# Substitutions in a minibinder against 3-dehydroquinate dehydratase

The target is 3-dehydroquinate dehydratase from Actinomycetota.

Target sequence: MNDNSILLAHGPNLNTLGTREPKIYGSTSLGEIETAVRVLGAELGLQVDTLQSNSESVLVQEVQRAKGRYDAIILNAGALTHYSFALGDALAYYGGLVVEVHMTNVYARENWRHLSVVAPHAKGSIVGFGAVGYELAVRAVKQFLSNSL

Starting binder sequence: MKFKKKKDGDYIELRFKLKKGDSDTAYLIFYFPDEGDEDLPVAIADLLLEFLEKDKGIPYEFELEE

All structures and effects described here come from computer prediction, and real binding may differ.

## Round 1

Q: The starting binder is the first template, meaning the best design so far. How does Tyr31→Arg, in its third strand, affect complex formation?

A: Complex formation is predicted to be favoured. Tyrosine lies against target Ala119 and Ala122 through Ser125, hydrogen bonding to Ser125. Arginine keeps the backbone bond to target Lys123 but reaches Pro120, packing there and bonding to its backbone. A long, positive donor suits a carbonyl oxygen, which may explain the gain. Arg31 enters the template.

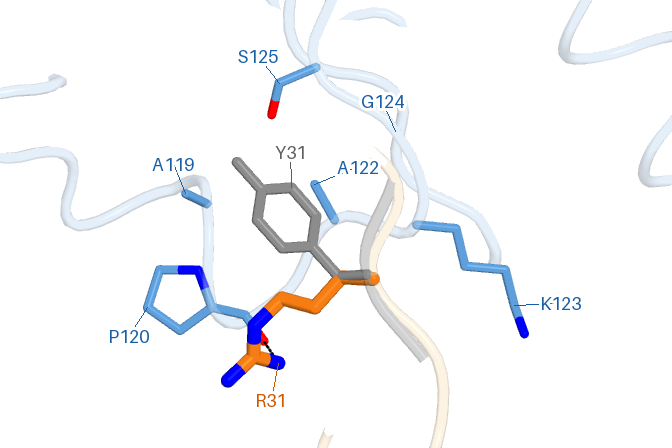
Tyr31→Arg near target Ala119, Pro120 and Ser125, with the old side chain gray, the new one orange and target residues blue. Only one of the repeated predictions is pictured each time, with dashes for its possible hydrogen bonds; the text counts only contacts that most of the models share.

## Round 2

Q: True or false: Ile29→Phe, in the same strand, would outperform the template in binding.

A: False, the two are predicted to roughly tie. Both residues touch target Tyr107 and Ser125 and pair with the Ser125 backbone. The larger ring also reaches Val127, without evident benefit, so Ile29 stays.

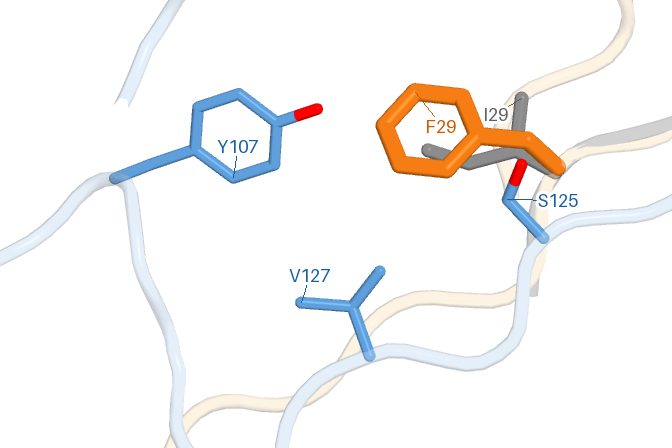
Ile29→Phe beside target Tyr107, Ser125 and Val127.

## Round 3

Q: Is binding gained or reduced with Thr25→Ile and Ile29→Leu?

A: Greatly reduced, the prediction says. Binder position 25 only grazes the target either way, and Leu29 keeps isoleucine's partners, so the contacts do not explain the drop. Leucine lacks the β-branching that favours strands, a possible cost, but neither substitution is isolated.

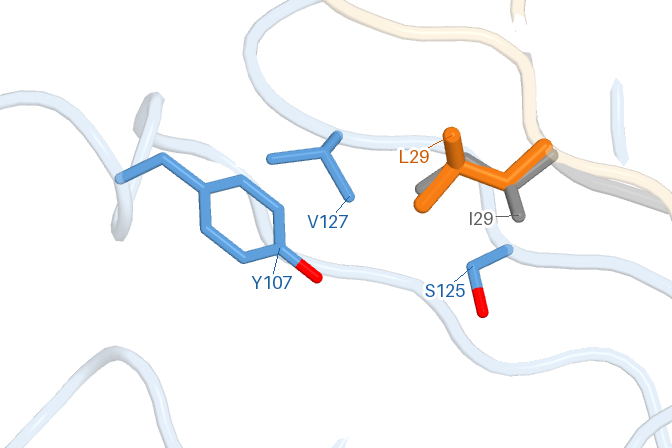
Ile29→Leu beside target Tyr107, Ser125 and Val127.

## Round 4

Q: What is the net effect on binding of Thr25→Ile, Glu35→Gly and Phe51→Tyr?

A: A predicted net gain. On the binder's helix, Tyr51 retains phenylalanine's packing against target Glu135, Leu136 and Arg139, while its hydroxyl adds a hydrogen bond to Glu135. A polar-tipped ring plausibly suits this partly charged surface. Ile25 now rests on target Asn105, and loop position 35 has no lasting contact. Credit cannot be divided, and all three enter the template.

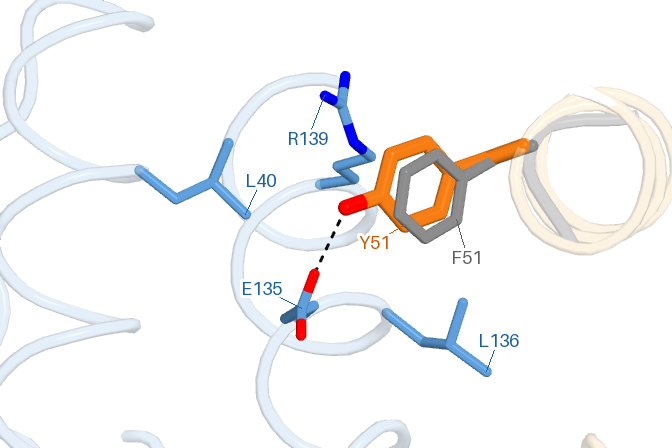
Phe51→Tyr beside target Glu135, Leu136 and Arg139.

## Round 5

Q: Predict how the helix substitutions Leu40→Tyr and Lys56→Glu affect complex formation.

A: It is expected to be disfavoured. Tyr40 keeps target Phe144, trades Asn147 for Leu149 and bonds to the Gln143 backbone. Glu56 replaces lysine's salt bridge to target Glu135 with a like charge, and binder Tyr51 loses its bond to Glu135 too. Repulsion may contribute, as may the bulkier residue at 40.

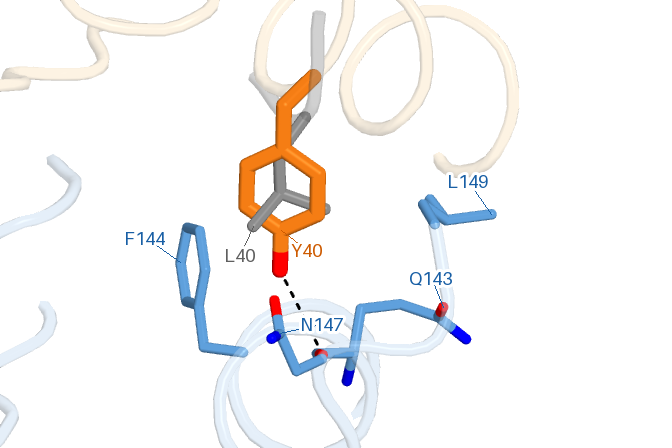
Leu40→Tyr near target Gln143, Phe144, Asn147 and Leu149.

## Round 6

Q: True or false: Ile44→Arg with Tyr51→His would bind better than the template.

A: False, it is predicted to underperform. In the helix, Arg44 bonds to the backbone of target Gln143 and Ser148 but gives up isoleucine's contact with Ala140. The smaller His51 keeps only target Arg139. The new hydrogen bonds apparently fail to repay the lost packing and Glu135 bond.

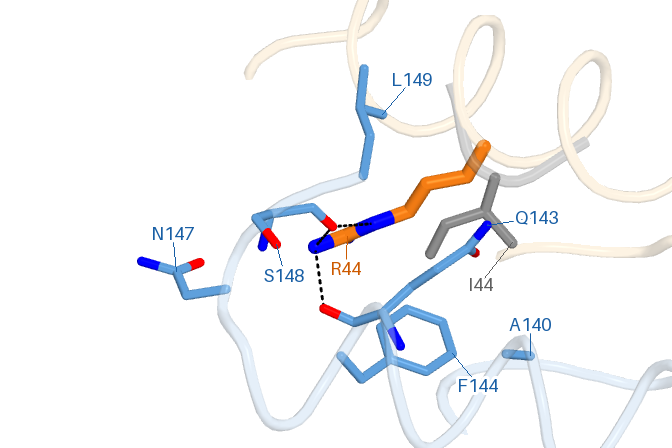
Ile44→Arg near target Ala140, Gln143, Phe144 and Ser148.

## Round 7

Q: Do Ile29→Phe, Arg31→His and Asp34→Asn together gain or reduce binding?

A: Predicted binding is sharply reduced. His31 bonds to the target's Ala122 backbone but no longer reaches Pro120. Phe29 again adds target Val127, and loop position 34 makes no steady contact. Losing arginine's reach is a plausible cause, though it is not tested alone here.

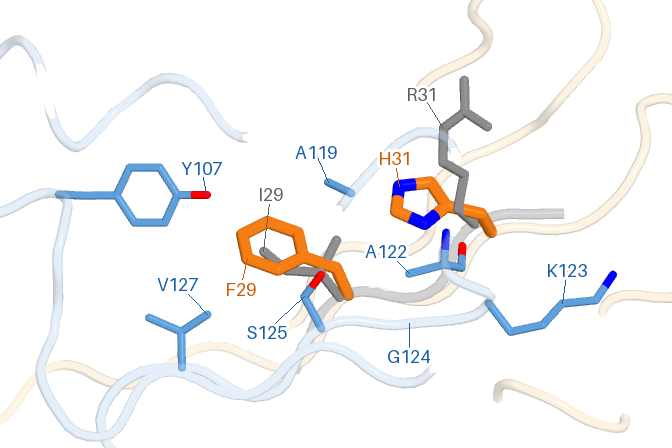
Ile29→Phe and Arg31→His near target Tyr107, Ala122, Lys123 and Val127.

## Round 8

Q: What is the net effect of Arg15→Val and Leu28→His?

A: A large predicted loss of binding, with no reliable placement of the binder. In the template, Arg15 on the second strand only brushes target Tyr107, whereas Leu28 on the third sits against Ile126 and Phe129. Polar histidine probably suits that oily patch poorly, although Val15 may share the blame.

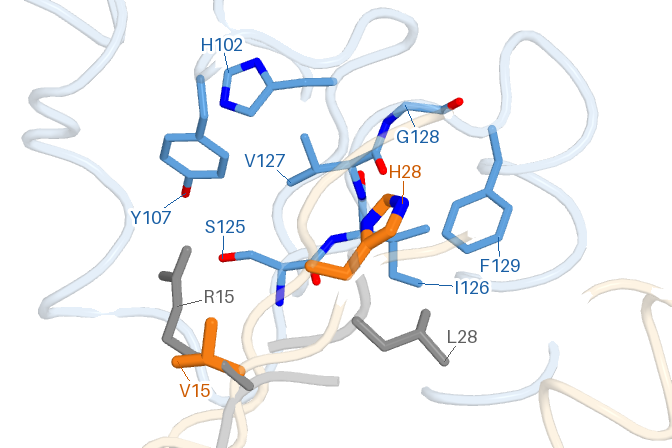
Leu28→His and Arg15→Val, laid onto the template's pose, near target Tyr107, Ile126 and Phe129.

## Round 9

Q: Predict the outcome of Arg15→Tyr, Ile29→Leu and Leu52→Phe for complex formation.

A: It is strongly disfavoured in the prediction, and the binding arrangement becomes uncertain. The template's helix residue Leu52 fits against target Phe129 and Leu136, where a ring might be too bulky. However, Leu29 and the removal of Arg15 each feature in an earlier large loss, so the cause remains open.

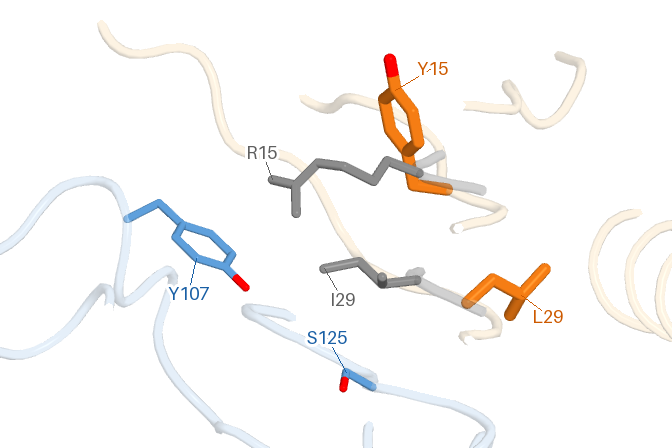
Ile29→Leu and Arg15→Tyr, laid onto the template's pose, near target Tyr107 and Ser125.

## Round 10

Q: True or false: Leu28→Val with Tyr51→Ser would outperform the template.

A: False, it is expected to bind far worse, and no dependable pose emerges. Both side chains shrink. Valine may fall short of target Ile126 and Phe129, and serine can hardly cover Glu135, Leu136 and Arg139 as tyrosine does.

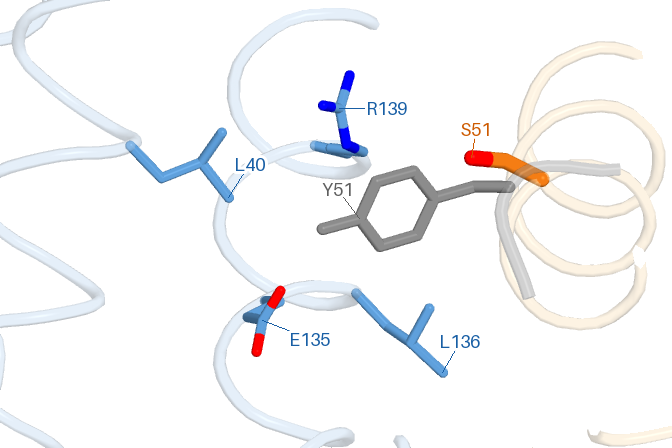
Tyr51→Ser, laid onto the template's pose, near target Glu135, Leu136 and Arg139.

## Round 11

Q: Is binding gained or reduced with Arg31→Glu and Leu40→Met?

A: Heavily reduced, as modelled. Met40 preserves leucine's contacts with target Phe144 and Asn147. Glu31 keeps only the backbone pairing with target Lys123. A carboxylate cannot donate a hydrogen bond to the Pro120 carbonyl, making this the likelier cause.

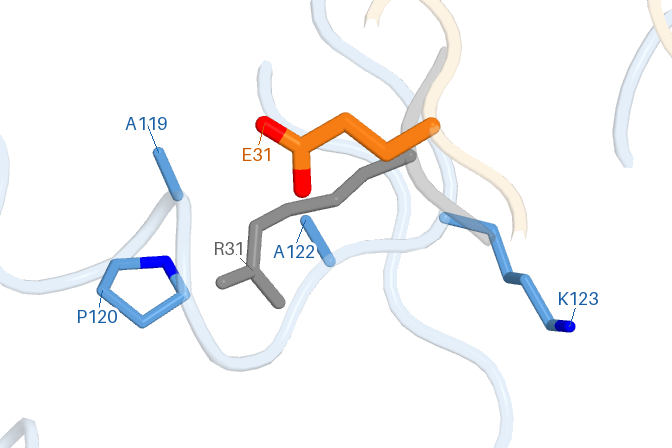
Arg31→Glu near target Ala119, Pro120, Ala122 and Lys123.

## Round 12

Q: What is the net effect of Ile29→Phe alone on the present template?

A: A net loss in predicted binding. The ring adds target Val127 as before, but now binder Arg31 loses both its packing and its bond at Pro120. Compared with the tie in round 2, this suggests that the cost of bulk at 29 depends on the rest of the binder.

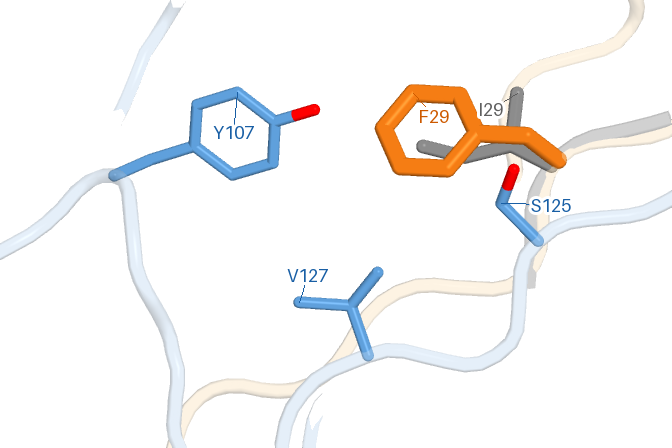
Ile29→Phe with target Tyr107, Ser125 and Val127.

## Round 13

Q: How do Phe30→Gln and Tyr51→Asn affect complex formation?

A: It is predicted to be strongly disfavoured, with the binder's position left unresolved. The template's strand residue Phe30 meets target Phe144, and its Tyr51 lies across the target helix at Leu136. Swapping both rings for polar amides probably removes too much nonpolar surface.

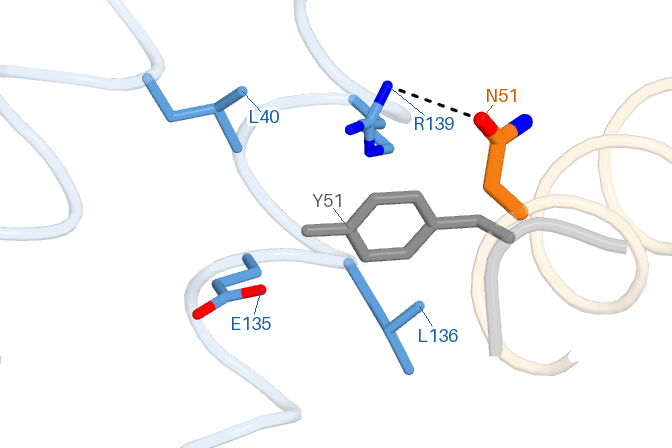
Tyr51→Asn near target Glu135, Leu136 and Arg139.

## Round 14

Q: True or false: Lys56→Val would bind better than the template.

A: False, the prediction is a near tie. Valine gives up the salt bridge to target Glu135 and packs against Val132, while binder Leu18 regains contact with target Phe129. The bridge thus seems replaceable, and its loss alone is unlikely to explain round 5. Lys56 stays.

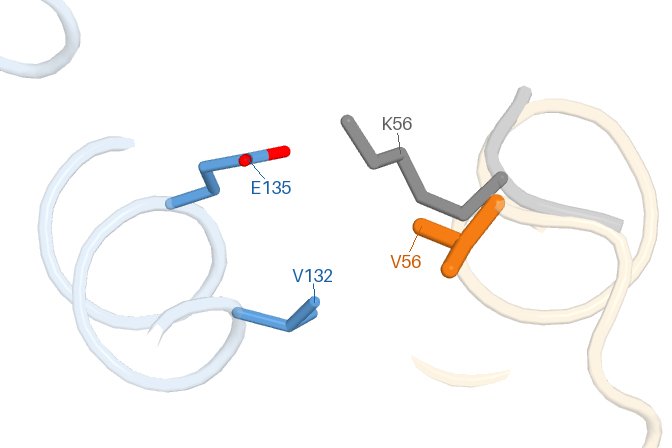
Lys56→Val beside target Val132 and Glu135.

## Round 15

Q: Is binding gained or reduced with Ile29→Phe, Arg31→Tyr and Glu66→Asp?

A: Reduced, by prediction. Tyr31 recovers its bond to target Ser125 but leaves Pro120, Phe29 touches Val127, and terminal position 66 has no stable contact. The result agrees with the preferences for Arg31 in round 1 and Ile29 in round 12.

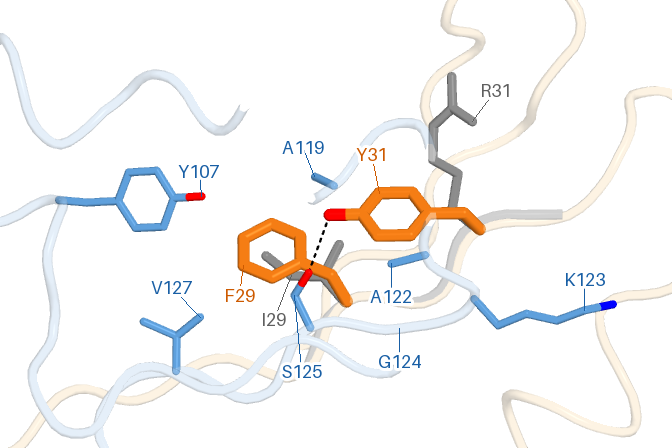
Arg31→Tyr and Ile29→Phe near target Tyr107, Ala119, Ser125 and Val127.

## Round 16

Q: What is the net effect of Gly21→Asp and Ala26→Gly?

A: A net gain in computed binding. Position 21, in the binder's second strand, has no persistent contact. In the third strand, Ala26 presses on target Gly128 and Phe129, whereas glycine only skims them. Elsewhere, binder Leu18, Phe30 and Lys56 gain packing with target Phe129, Gly124 and Val132, respectively. Removing the methyl may let the binder settle better, though Asp21 could contribute. Both enter the template.

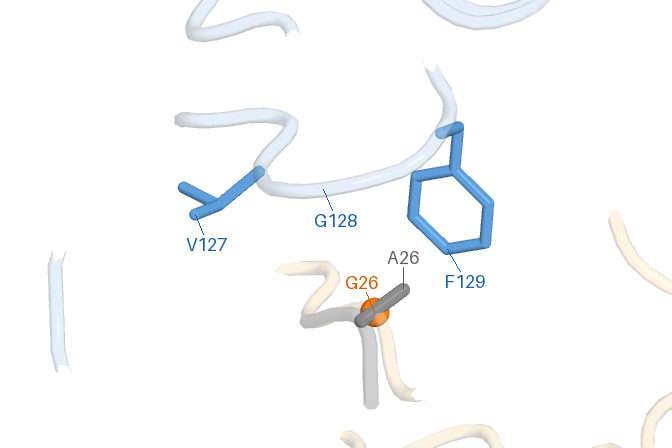
Ala26→Gly beside target Val127, Gly128 and Phe129.

## Round 17

Q: Predict the effect of Ile29→Phe and Glu61→Arg on complex formation.

A: It is expected to be strongly disfavoured. Phe29 gains target Val127 but loses the backbone bond to Ser125, and binder Arg31 comes away from Pro120. Loop position 61 has no steady contact. The ring probably disturbs strand pairing, although the charge reversal could also matter.

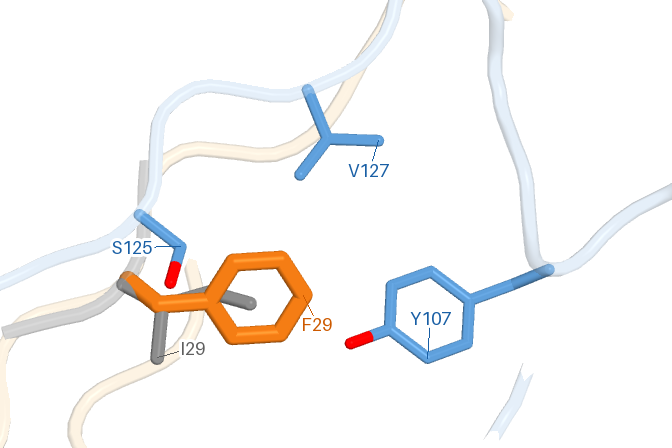
Ile29→Phe near target Tyr107, Ser125 and Val127.

## Round 18

Q: True or false: the helix substitutions Leu48→Phe and Tyr51→Phe would outperform the template.

A: False, predicted binding is much weaker. Phe48 extends from target Leu136 to Ala140, but binder Leu52 loses Leu136. Phe51 lacks the hydroxyl that bonds to target Glu135 and also leaves Arg139. Crowding and the missing bond may both contribute.

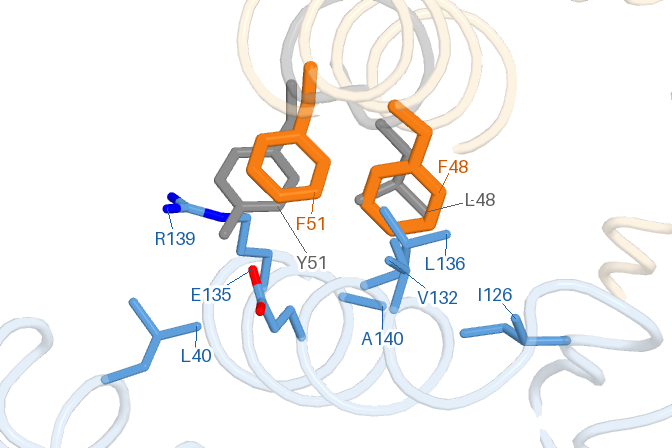
Tyr51→Phe and Leu48→Phe near target Glu135, Leu136, Arg139 and Ala140.

## What the target wants

The best design comes from round 16 and is predicted to bind far better than the start, with a confidently modelled interface. It carries Gly21→Asp, Thr25→Ile, Ala26→Gly, Tyr31→Arg, Glu35→Gly and Phe51→Tyr.

Final binder sequence: MKFKKKKDGDYIELRFKLKKDDSDIGYLIFRFPDGGDEDLPVAIADLLLEYLEKDKGIPYEFELEE

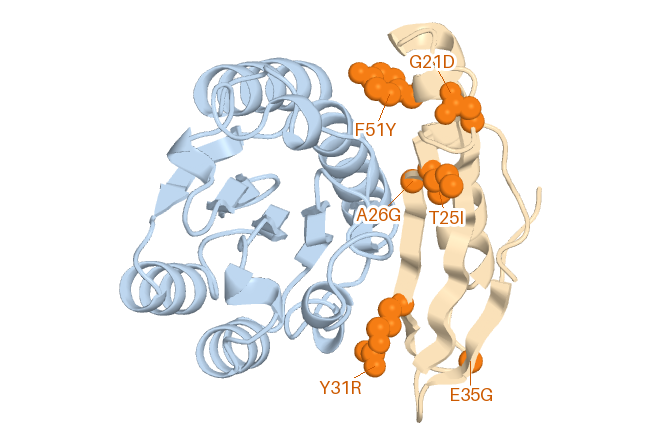
The final complex, with the target pale blue, the binder pale orange and side chains that differ from the start as orange spheres.

The predictions favour a binder strand whose Tyr27, Ile29 and Arg31 pair through their backbones with target Val127, Ser125 and Lys123. Arginine's reach to target Pro120 suits position 31, and compact isoleucine suits 29. Binder Leu28 and Phe30 supply hydrophobic cover for target Ile126, Phe129 and Phe144, with glycine at 26 in the best design.

On the binder's helix, the predictions favour aliphatic residues at 40, 44, 48 and 52, facing target Phe144, Ala140, Leu136 and Phe129, plus tyrosine at 51 to pack and bond with Glu135. Position 56 accepts lysine or valine.

They argue against phenylalanine at binder position 29 and against replacing Arg31. On the less certain evidence of combined substitutions, they also discourage leucine at 29, smaller or polar residues at 28 and 30, arginine at 44, rings at 40, 48 and 52, an acid at 56, and any tested replacement of Tyr51.